The target is small ribosomal subunit protein uS8: MMMDRIADMLTRIRNAQMAGIERIEMPASKTLLAMAELLKDEGYLGAVKAYNHKGHRFLRVTLRYDDEAKPIIREIKRISKSGRRVYVGADELPRVKNGYGVALISTSQGIMTDKKARSAQVGGEVLCTVF

The starting antibody Fv, with each chain numbered sequentially: VH: QVQLVQSGAEVKKPGASVKVSCKASGYTSTDSYTHWVRQAPGQGLEWMGRINNGGRYIKYAPRLQDRVTMTRDTSTSTVYMELSSLRSEDTAVYYCARSSPDDELSIAYWGQGTTVTVSS VL: DVVMTQSPLSLPVTLGQPASISCKSSQSLGGGNVVIMLNWFQQRPGQSPRRLIYEVSNRASGVPDRFSGSGSGTDFTLKISRVEAEDVGVYYCMQDQQTPPTFGQGTRLEIK

Predicted complex (target, then binder):
């Protein structure tokens, strides 16, 4: 049984990048789709597609590599976990690598980047950081 | 519909380099990729590599990575493929191919091909 | 690299009759993904390749419904239900599940 779908997605991305794999798939959820779309918008991932197969919803994510064949995502970390949740207020939103990376924040207004959460003046649960 | 127009035929001597251009018109996206595929006379198809329209994401076929370079010119929507240290076995038709909107890595729309002949 | 093997390499067909082309991969293309990136291309004499089928069974835009694709694992098939004169050419399968993308050696379809 899969206990943490977010951690599983981040691990699949990390492992696939090390192997140079082009596309990965996983069971879809609203949370995973929102996170993947944000990472695409920030330039860390390529295409993000949801589709149905035999009555089940799946998510396909395209990975990105630079001109030296190295992964665009240098570092991806799960922050808040079921055994140790991490919540921050709007004034305490993290800055990742002096603003060169991003944090994904689950807020009352949805999942967003640290930059967007700051603009909306909301805090929330820090799901992960990416650089 | 995307149209791809390639530069004209080339004749080269062994040891030289060739640079083939591929200009896209119609729909374009920075997330789309242009692939290069070659076909030696009477032979099948060999993938050489790809570059996205943004020019940041490049991958080369391992067999060719020390001789092939792919670049782009954003102002003209043109992708270039340069193959150095040419040998007679590099004689082929060189195709550019563009991804479809449904899959940015796909090999979907093909240019007309550029014949490169390497002879001493 | 994933090796793609086609059979037959030469396929003479009578007009109006069906044709079937086999493509086998050296390893399973599923690899834990539900969508299999197996494609078919047609190259008419003197022309560039044209994509016919993507993701095993989806016809590309403008491809007649007499073309169909099927398969899974290592075994894939392109079928033409009724061959027409315009179908003469070489047909290639290609996988782009794993880098590098690799092509079959081609099947030459001719009208006898």
């Amino acid at each position: 049984m899969m206990m943490d779908r977010i951690a599983d997605m981040l691990t699949r991305i990390r492992n696939a990048q090390m192997a140079g794999i082009e596309r990965i798939e996983m069971p879809a959820s609203k949370t995973l789709l929102a996170m993947a779309e944000l990472l695409k918008d920030e330039g860390y991932l390529g295409a993000v597609k949801a589709y149905n197969h035999k009555g089940h919803r799946f998510l396909r994510v395209t990975l990105r590599y630079d001109d030296e064949a190295k992964p665009i995502i240098r570092e991806i970390k799960r922050i808040s976990k079921s055994g140790r949740r991490v919540y921050v207020g709007a004034d305490e939103l993290p800055r990742v690598k002096n603003g060169y990376g991003v944090a994904l924040i689950s807020t009352s207004q949805g999942i967003m980047t640290d930059k967007k959460a700051r603009s909306a003046q909301v805090g929330g649960e820090v799901l992960c950081t990416v650089f | 519909q995307v149209q791809l127009v390639q530069s004209g035929a080339e004749v080269k001597k062994p040891g030289a380099s060739v640079k083939v251009s591929c200009k896209a018109s119609g729909y374009t996206s920075t997330d789309s990729y242009t692939h290069w595929v070659r076909q030696a006379p009477g032979q099948g198809l060999e993938w050489m590599g790809r570059i996205n329209n943004g020019g940041r994401y490049i991958k080369y076929a391992p067999r060719l990575q020390d001789r092939v370079t792919m670049t782009r010119d954003t102002s003209t929507s043109t992708v270039y493929m340069e193959l150095s240290s040419l040998r007679s076995e590099d004689t082929a038709v060189y195709y550019c191919a563009r991804s479809s909107p449904d899959d940015e890595l796909s090999i979907a729309y093909w240019g007309q091909g550029t014949t490169v002949t390497v002879s001493s | 690299d994933v090796v793609m093997t086609q059979s037959p390499l030469s396929l003479p067909v009578t007009l109006g009759q069906p044709a079937s082309i086999s493509c086998k991969s050296s390893q399973s293309l599923g690899g834990g993904n539900v969508v299999i990136m197996l494609n078919w291309f047609q190259q008419r004499p003197g022309q560039s390749p044209r994509r016919l089928i993507y993701e095993v069974s989806n016809r590309a835009s403008g491809v007649p419904d007499r073309f169909s694709g099927s398969g899974s694992g290592t075994d894939f098939t392109l079928k033409i239900s009724r061959v027409e004169a315009e179908d003469v050419g070489v047909y290639y399968c290609m996988q782009d599940q794993q880098t590098p993308p690799t092509f079959g050696q081609g099947t030459r379809l001719e009208i006898k």

All structures and outcomes here are computed predictions, untested by experiment.

Q: What does heavy p.Arg50Tyr + p.Asn53Asp do in CDR-H2?

A: The pair outperforms the start in silico and becomes the parent sequence, on which further swaps are made. Heavy Arg50 forms a salt bridge with target Glu22; tyrosine instead lies against that glutamate and hydrogen-bonds to it, and light Thr99 gains a bond to it too. Heavy position 53 has no lasting contact either way, though this step cannot separate the swaps.

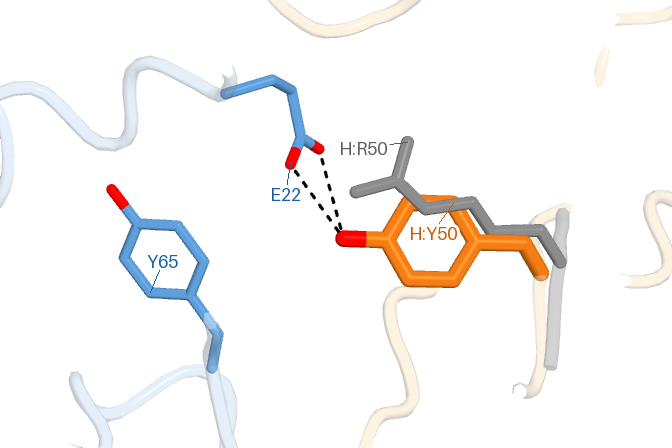
Heavy p.Arg50Tyr near target Glu22 and Tyr65, with the old side chain gray, the new one orange and target residues blue. Throughout, dashed lines are the polar contacts of just the one model drawn; some don't hold up in repeat predictions, and the text doesn't count them.

Q: How does light p.Met37Tyr fare in CDR-L1?

A: It comes out behind in the prediction and is dropped. Tyrosine keeps methionine's contact with target Arg23 and adds a hydrogen bond to target Arg60, so the contacts do not explain the setback.

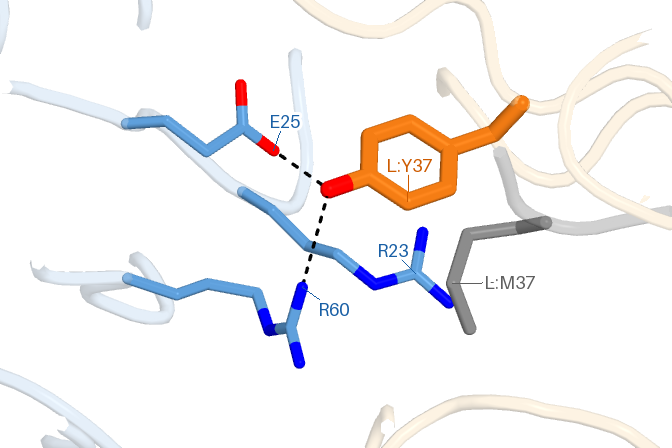
Light p.Met37Tyr with target Arg23, Glu25 and Arg60.

Q: What about heavy p.Arg56Ser + light p.Val34Pro + light p.Met37Tyr?

A: The combination is predicted to be tolerated, without gain, so the parent sequence stays. Proline, which has no backbone NH, loses light Val34's backbone hydrogen bond to target Glu25, while light Tyr37 supplies a bond to that residue. Heavy Ser56 gives up arginine's glancing contacts, and heavy Asp31 switches its salt bridge from target Arg64 to Lys40. Gains and losses may cancel.

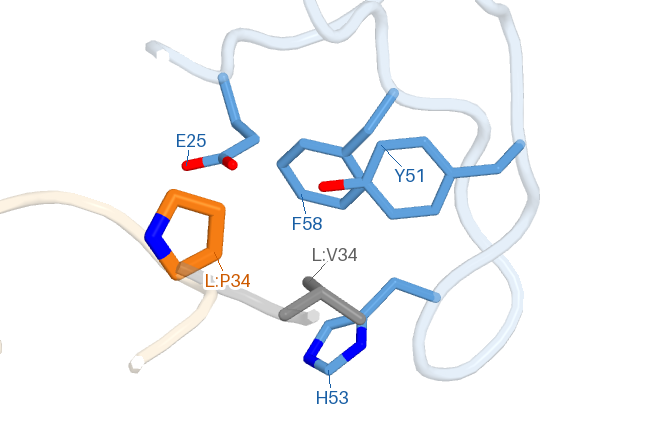
Light p.Val34Pro with target Glu25, Tyr51, His53 and Phe58.

Q: What follows from heavy p.Arg56Ser + heavy p.Glu104Pro + light p.Asn33His?

A: The modelled interface improves, and all three swaps are kept. In CDR-H3, heavy Glu104's salt bridge to target Arg64 and hydrogen bond to target Ala47 give way to a proline resting against target Ala47 and Lys49. Light position 33 moves from target Glu25 to Arg12, and heavy Ser56 only grazes the target. The pose shifts: heavy Asp31 pairs with target Lys40, and heavy Tyr57 and Lys59 bond to the backbone of target Tyr65. The new seating may explain the gain, but no single swap can be credited.

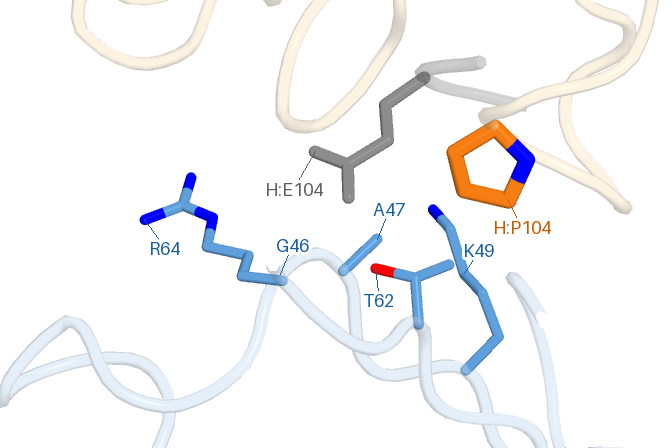
Heavy p.Glu104Pro with target Gly46, Ala47, Lys49, Thr62 and Arg64.

Q: What happens with heavy p.Gly54Leu in CDR-H2?

A: It comes out level in the prediction and is not kept. Neither residue holds a target contact, so leucine's hydrophobic bulk seems to have nothing to cover. Heavy Lys59 loses its bond to target Tyr65 at no evident cost.

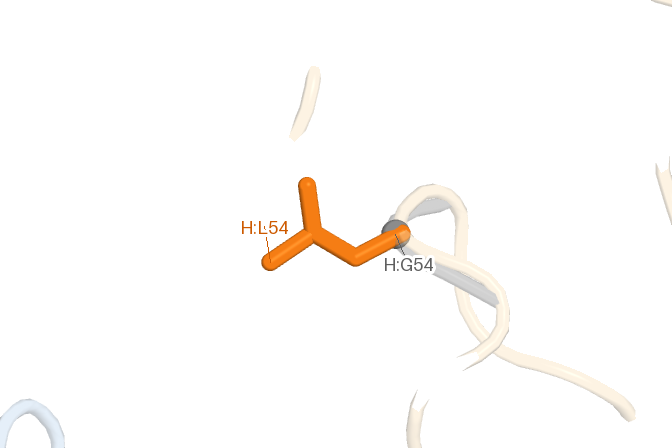
Heavy p.Gly54Leu, with no target residue near enough to draw.

Q: And heavy p.Asp31Phe in CDR-H1?

A: This swap is predicted to be severely damaging and is discarded. Aspartate forms a salt bridge with target Lys40, which an uncharged ring cannot replace. The variant cannot be placed reliably on the target, so lost charge and added bulk both remain possible causes.

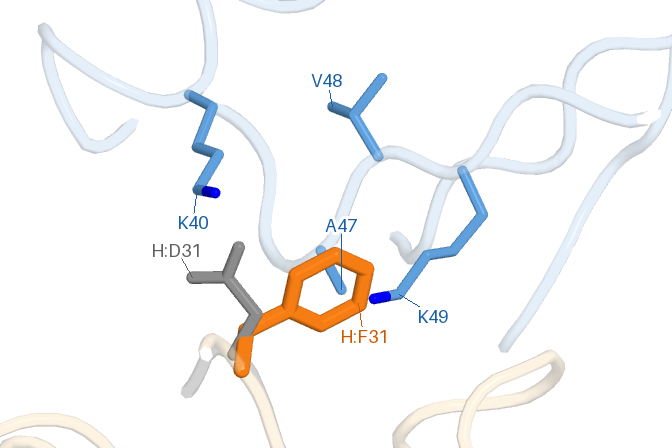
Heavy p.Asp31Phe laid onto the parent sequence's pose, with target Lys40, Ala47, Val48 and Lys49.

Q: How does heavy p.Tyr57Phe + p.Pro104Met compare with the parent sequence?

A: It underperforms badly in silico, and neither swap is kept. Phenylalanine lacks the hydroxyl that presumably links heavy Tyr57 to the backbone of target Tyr65. Methionine puts a flexible chain where a rigid proline meets target Ala47 and Lys49. No dependable pose emerges, and either swap could be responsible.

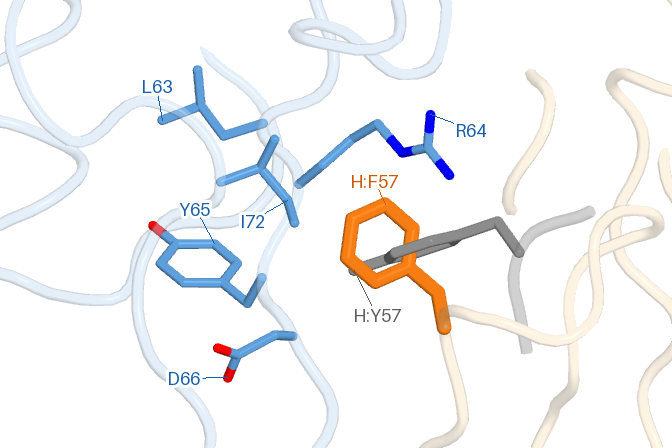
Heavy p.Tyr57Phe with target Leu63, Arg64, Tyr65, Asp66 and Ile72.

Q: What is the effect of heavy p.Asp103Ser in CDR-H3?

A: The variant is predicted to bind far worse and is set aside. Heavy Asp103 forms salt bridges with target Arg23 and Arg60; with serine, the antibody's placement becomes uncertain. This basic patch probably needs a negative charge that a neutral hydroxyl cannot provide.

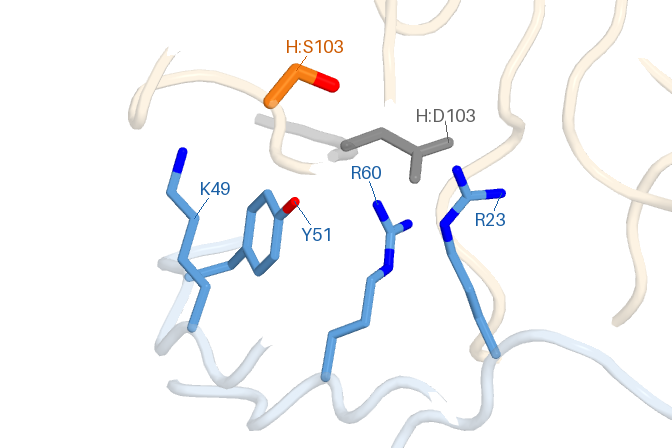
Heavy p.Asp103Ser with target Arg23, Lys49, Tyr51 and Arg60.

Q: Where does heavy p.Tyr50Lys lead?

A: The modelled interface deteriorates sharply, so tyrosine stays. Lysine replaces the hydrogen bond to target Glu22 with a salt bridge, and heavy Lys59 loses its bond to target Tyr65. The starting arginine also pairs with target Glu22, so opposite charge alone seems insufficient here. A neutral ring may fill the space better and cost less to remove from water.

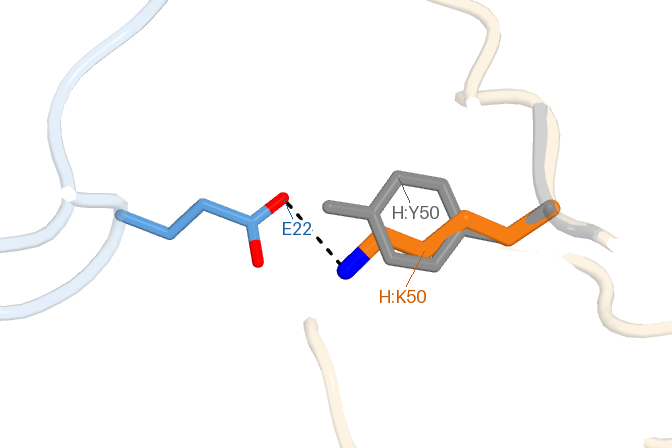
Heavy p.Tyr50Lys beside target Glu22, with the old binder laid onto the new pose.

Q: What does light p.Met37Tyr do in the current parent sequence?

A: It comes out ahead in the prediction and is carried forward. Where methionine touches only target Arg23, tyrosine also lies against target Glu25 and hydrogen-bonds to it and to target Arg60. Heavy Asp102 gains contacts with target Tyr51 and Arg60, although heavy Asp103 loses its salt bridge to the latter. The same swap falls behind in step two, so the swaps of step four apparently create a setting that suits the ring and its hydroxyl.

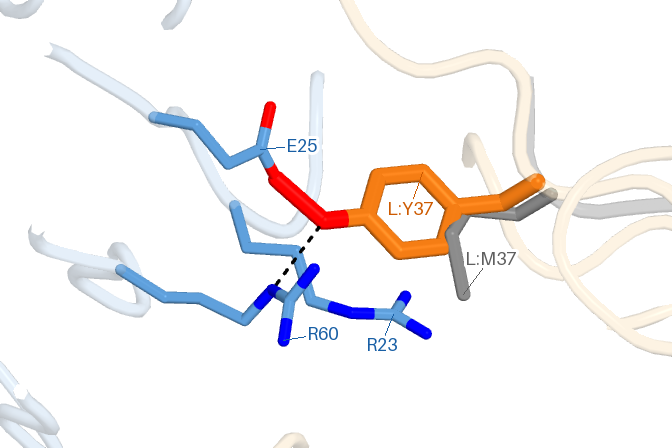
Light p.Met37Tyr among target Arg23, Glu25 and Arg60.

Q: What comes of heavy p.Asp103Ser + light p.Asp96Ser?

A: Predicted binding is far worse, and the parent sequence stands. These aspartates, from CDR-H3 and CDR-L3, each form a salt bridge with target Arg23, and the variant has no trustworthy pose. Lost charge pairing is the likely cause, but the heavy swap is already very damaging alone, leaving the light swap's share unknown.

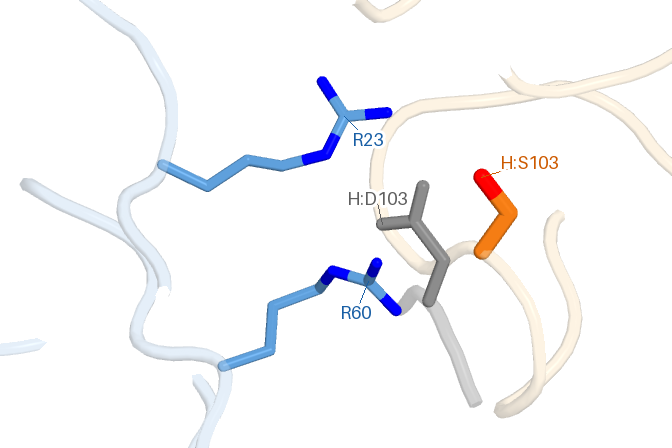
Heavy p.Asp103Ser laid onto the parent sequence's pose, with target Arg23 and Arg60.

Q: How does light p.Gln97Ser fare in CDR-L3?

A: It roughly matches the parent sequence in silico and is not adopted. Both residues bond to target Glu22 backbone to backbone, which plausibly makes the side chain matter little. Elsewhere, light Val34 gains contact with target His53, while light Gln98 loses its bond to target Ala19.

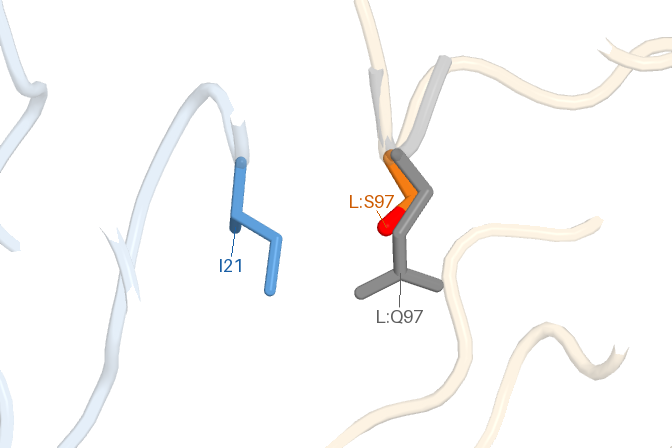
Light p.Gln97Ser beside target Ile21.

Q: What about heavy p.Ser29Val in CDR-H1?

A: The prediction is essentially unchanged, and serine stays. It merely brushes target Lys49, and valine makes no persistent contact, suggesting a peripheral position.

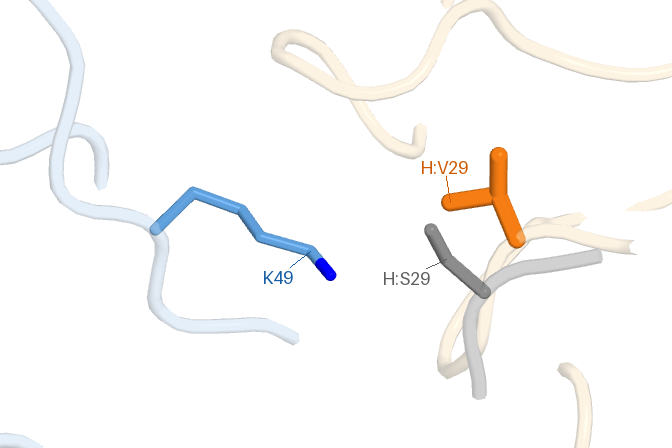
Heavy p.Ser29Val beside target Lys49.

Q: What results from heavy p.Asn52Trp + light p.Tyr37Arg + light p.Gln98Thr?

A: The trio falls far behind in the prediction and is dropped. Light Arg37 forms a salt bridge with target Glu25 but brings positive charge close to target Arg23 and Arg60. Light Thr98 loses glutamine's contacts with target Ala19 and Ile21. Heavy Asn52 only skims target Arg64, whereas tryptophan leans on target Lys40, Gly46 and Ala47. Repulsion and lost contacts may outweigh that packing, though no swap is tested alone.

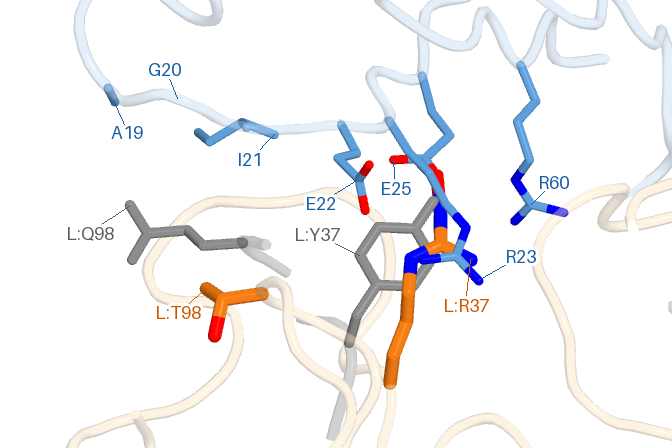
Light p.Tyr37Arg + p.Gln98Thr with target Ala19, Ile21, Arg23, Glu25 and Arg60.

Q: Which design is best overall?

A: The design from step ten far outperforms the start in silico, with a confidently modelled interface. It carries heavy p.Arg50Tyr + p.Asn53Asp + p.Arg56Ser + p.Glu104Pro and light p.Asn33His + p.Met37Tyr.

Its sequence is: VH: QVQLVQSGAEVKKPGASVKVSCKASGYTSTDSYTHWVRQAPGQGLEWMGYINDGGSYIKYAPRLQDRVTMTRDTSTSTVYMELSSLRSEDTAVYYCARSSPDDPLSIAYWGQGTTVTVSS VL: DVVMTQSPLSLPVTLGQPASISCKSSQSLGGGHVVIYLNWFQQRPGQSPRRLIYEVSNRASGVPDRFSGSGSGTDFTLKISRVEAEDVGVYYCMQDQQTPPTFGQGTRLEIK

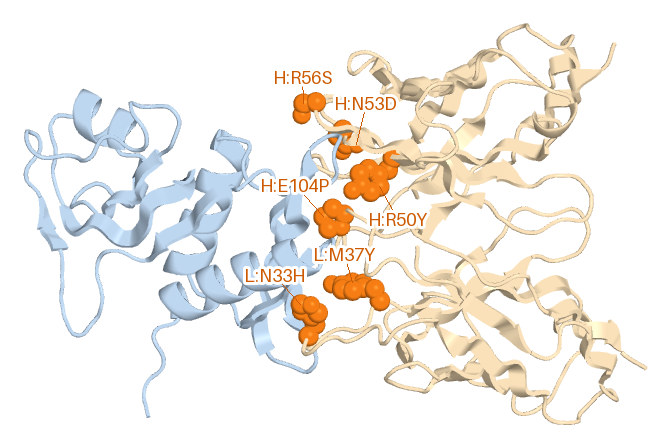
The whole final complex, with the target pale blue, the binder pale orange and side chains that differ from the start as orange spheres.

Q: What does this target want from a binder?

A: The predictions favor acidic side chains facing its basic ones: heavy Asp103 and light Asp96 at target Arg23, light Glu55 at target Arg60, and heavy Asp31 at target Lys40. Of these, heavy Asp31 and Asp103 have the support of single swaps.

They also favor tyrosines that combine packing with hydrogen bonding: heavy Tyr50 at target Glu22 and, given suitable surroundings, light Tyr37 at target Arg23, Glu25 and Arg60. Heavy Tyr57, Pro104 and Leu105 add close packing, though their individual contributions are not isolated.

The swaps tried at heavy positions 29 and 54 and light position 97 change little. The predictions argue against removing the key aspartates, replacing heavy Tyr57 and Pro104 together, or placing positive charge at heavy position 50 and possibly light position 37, even when a salt bridge forms.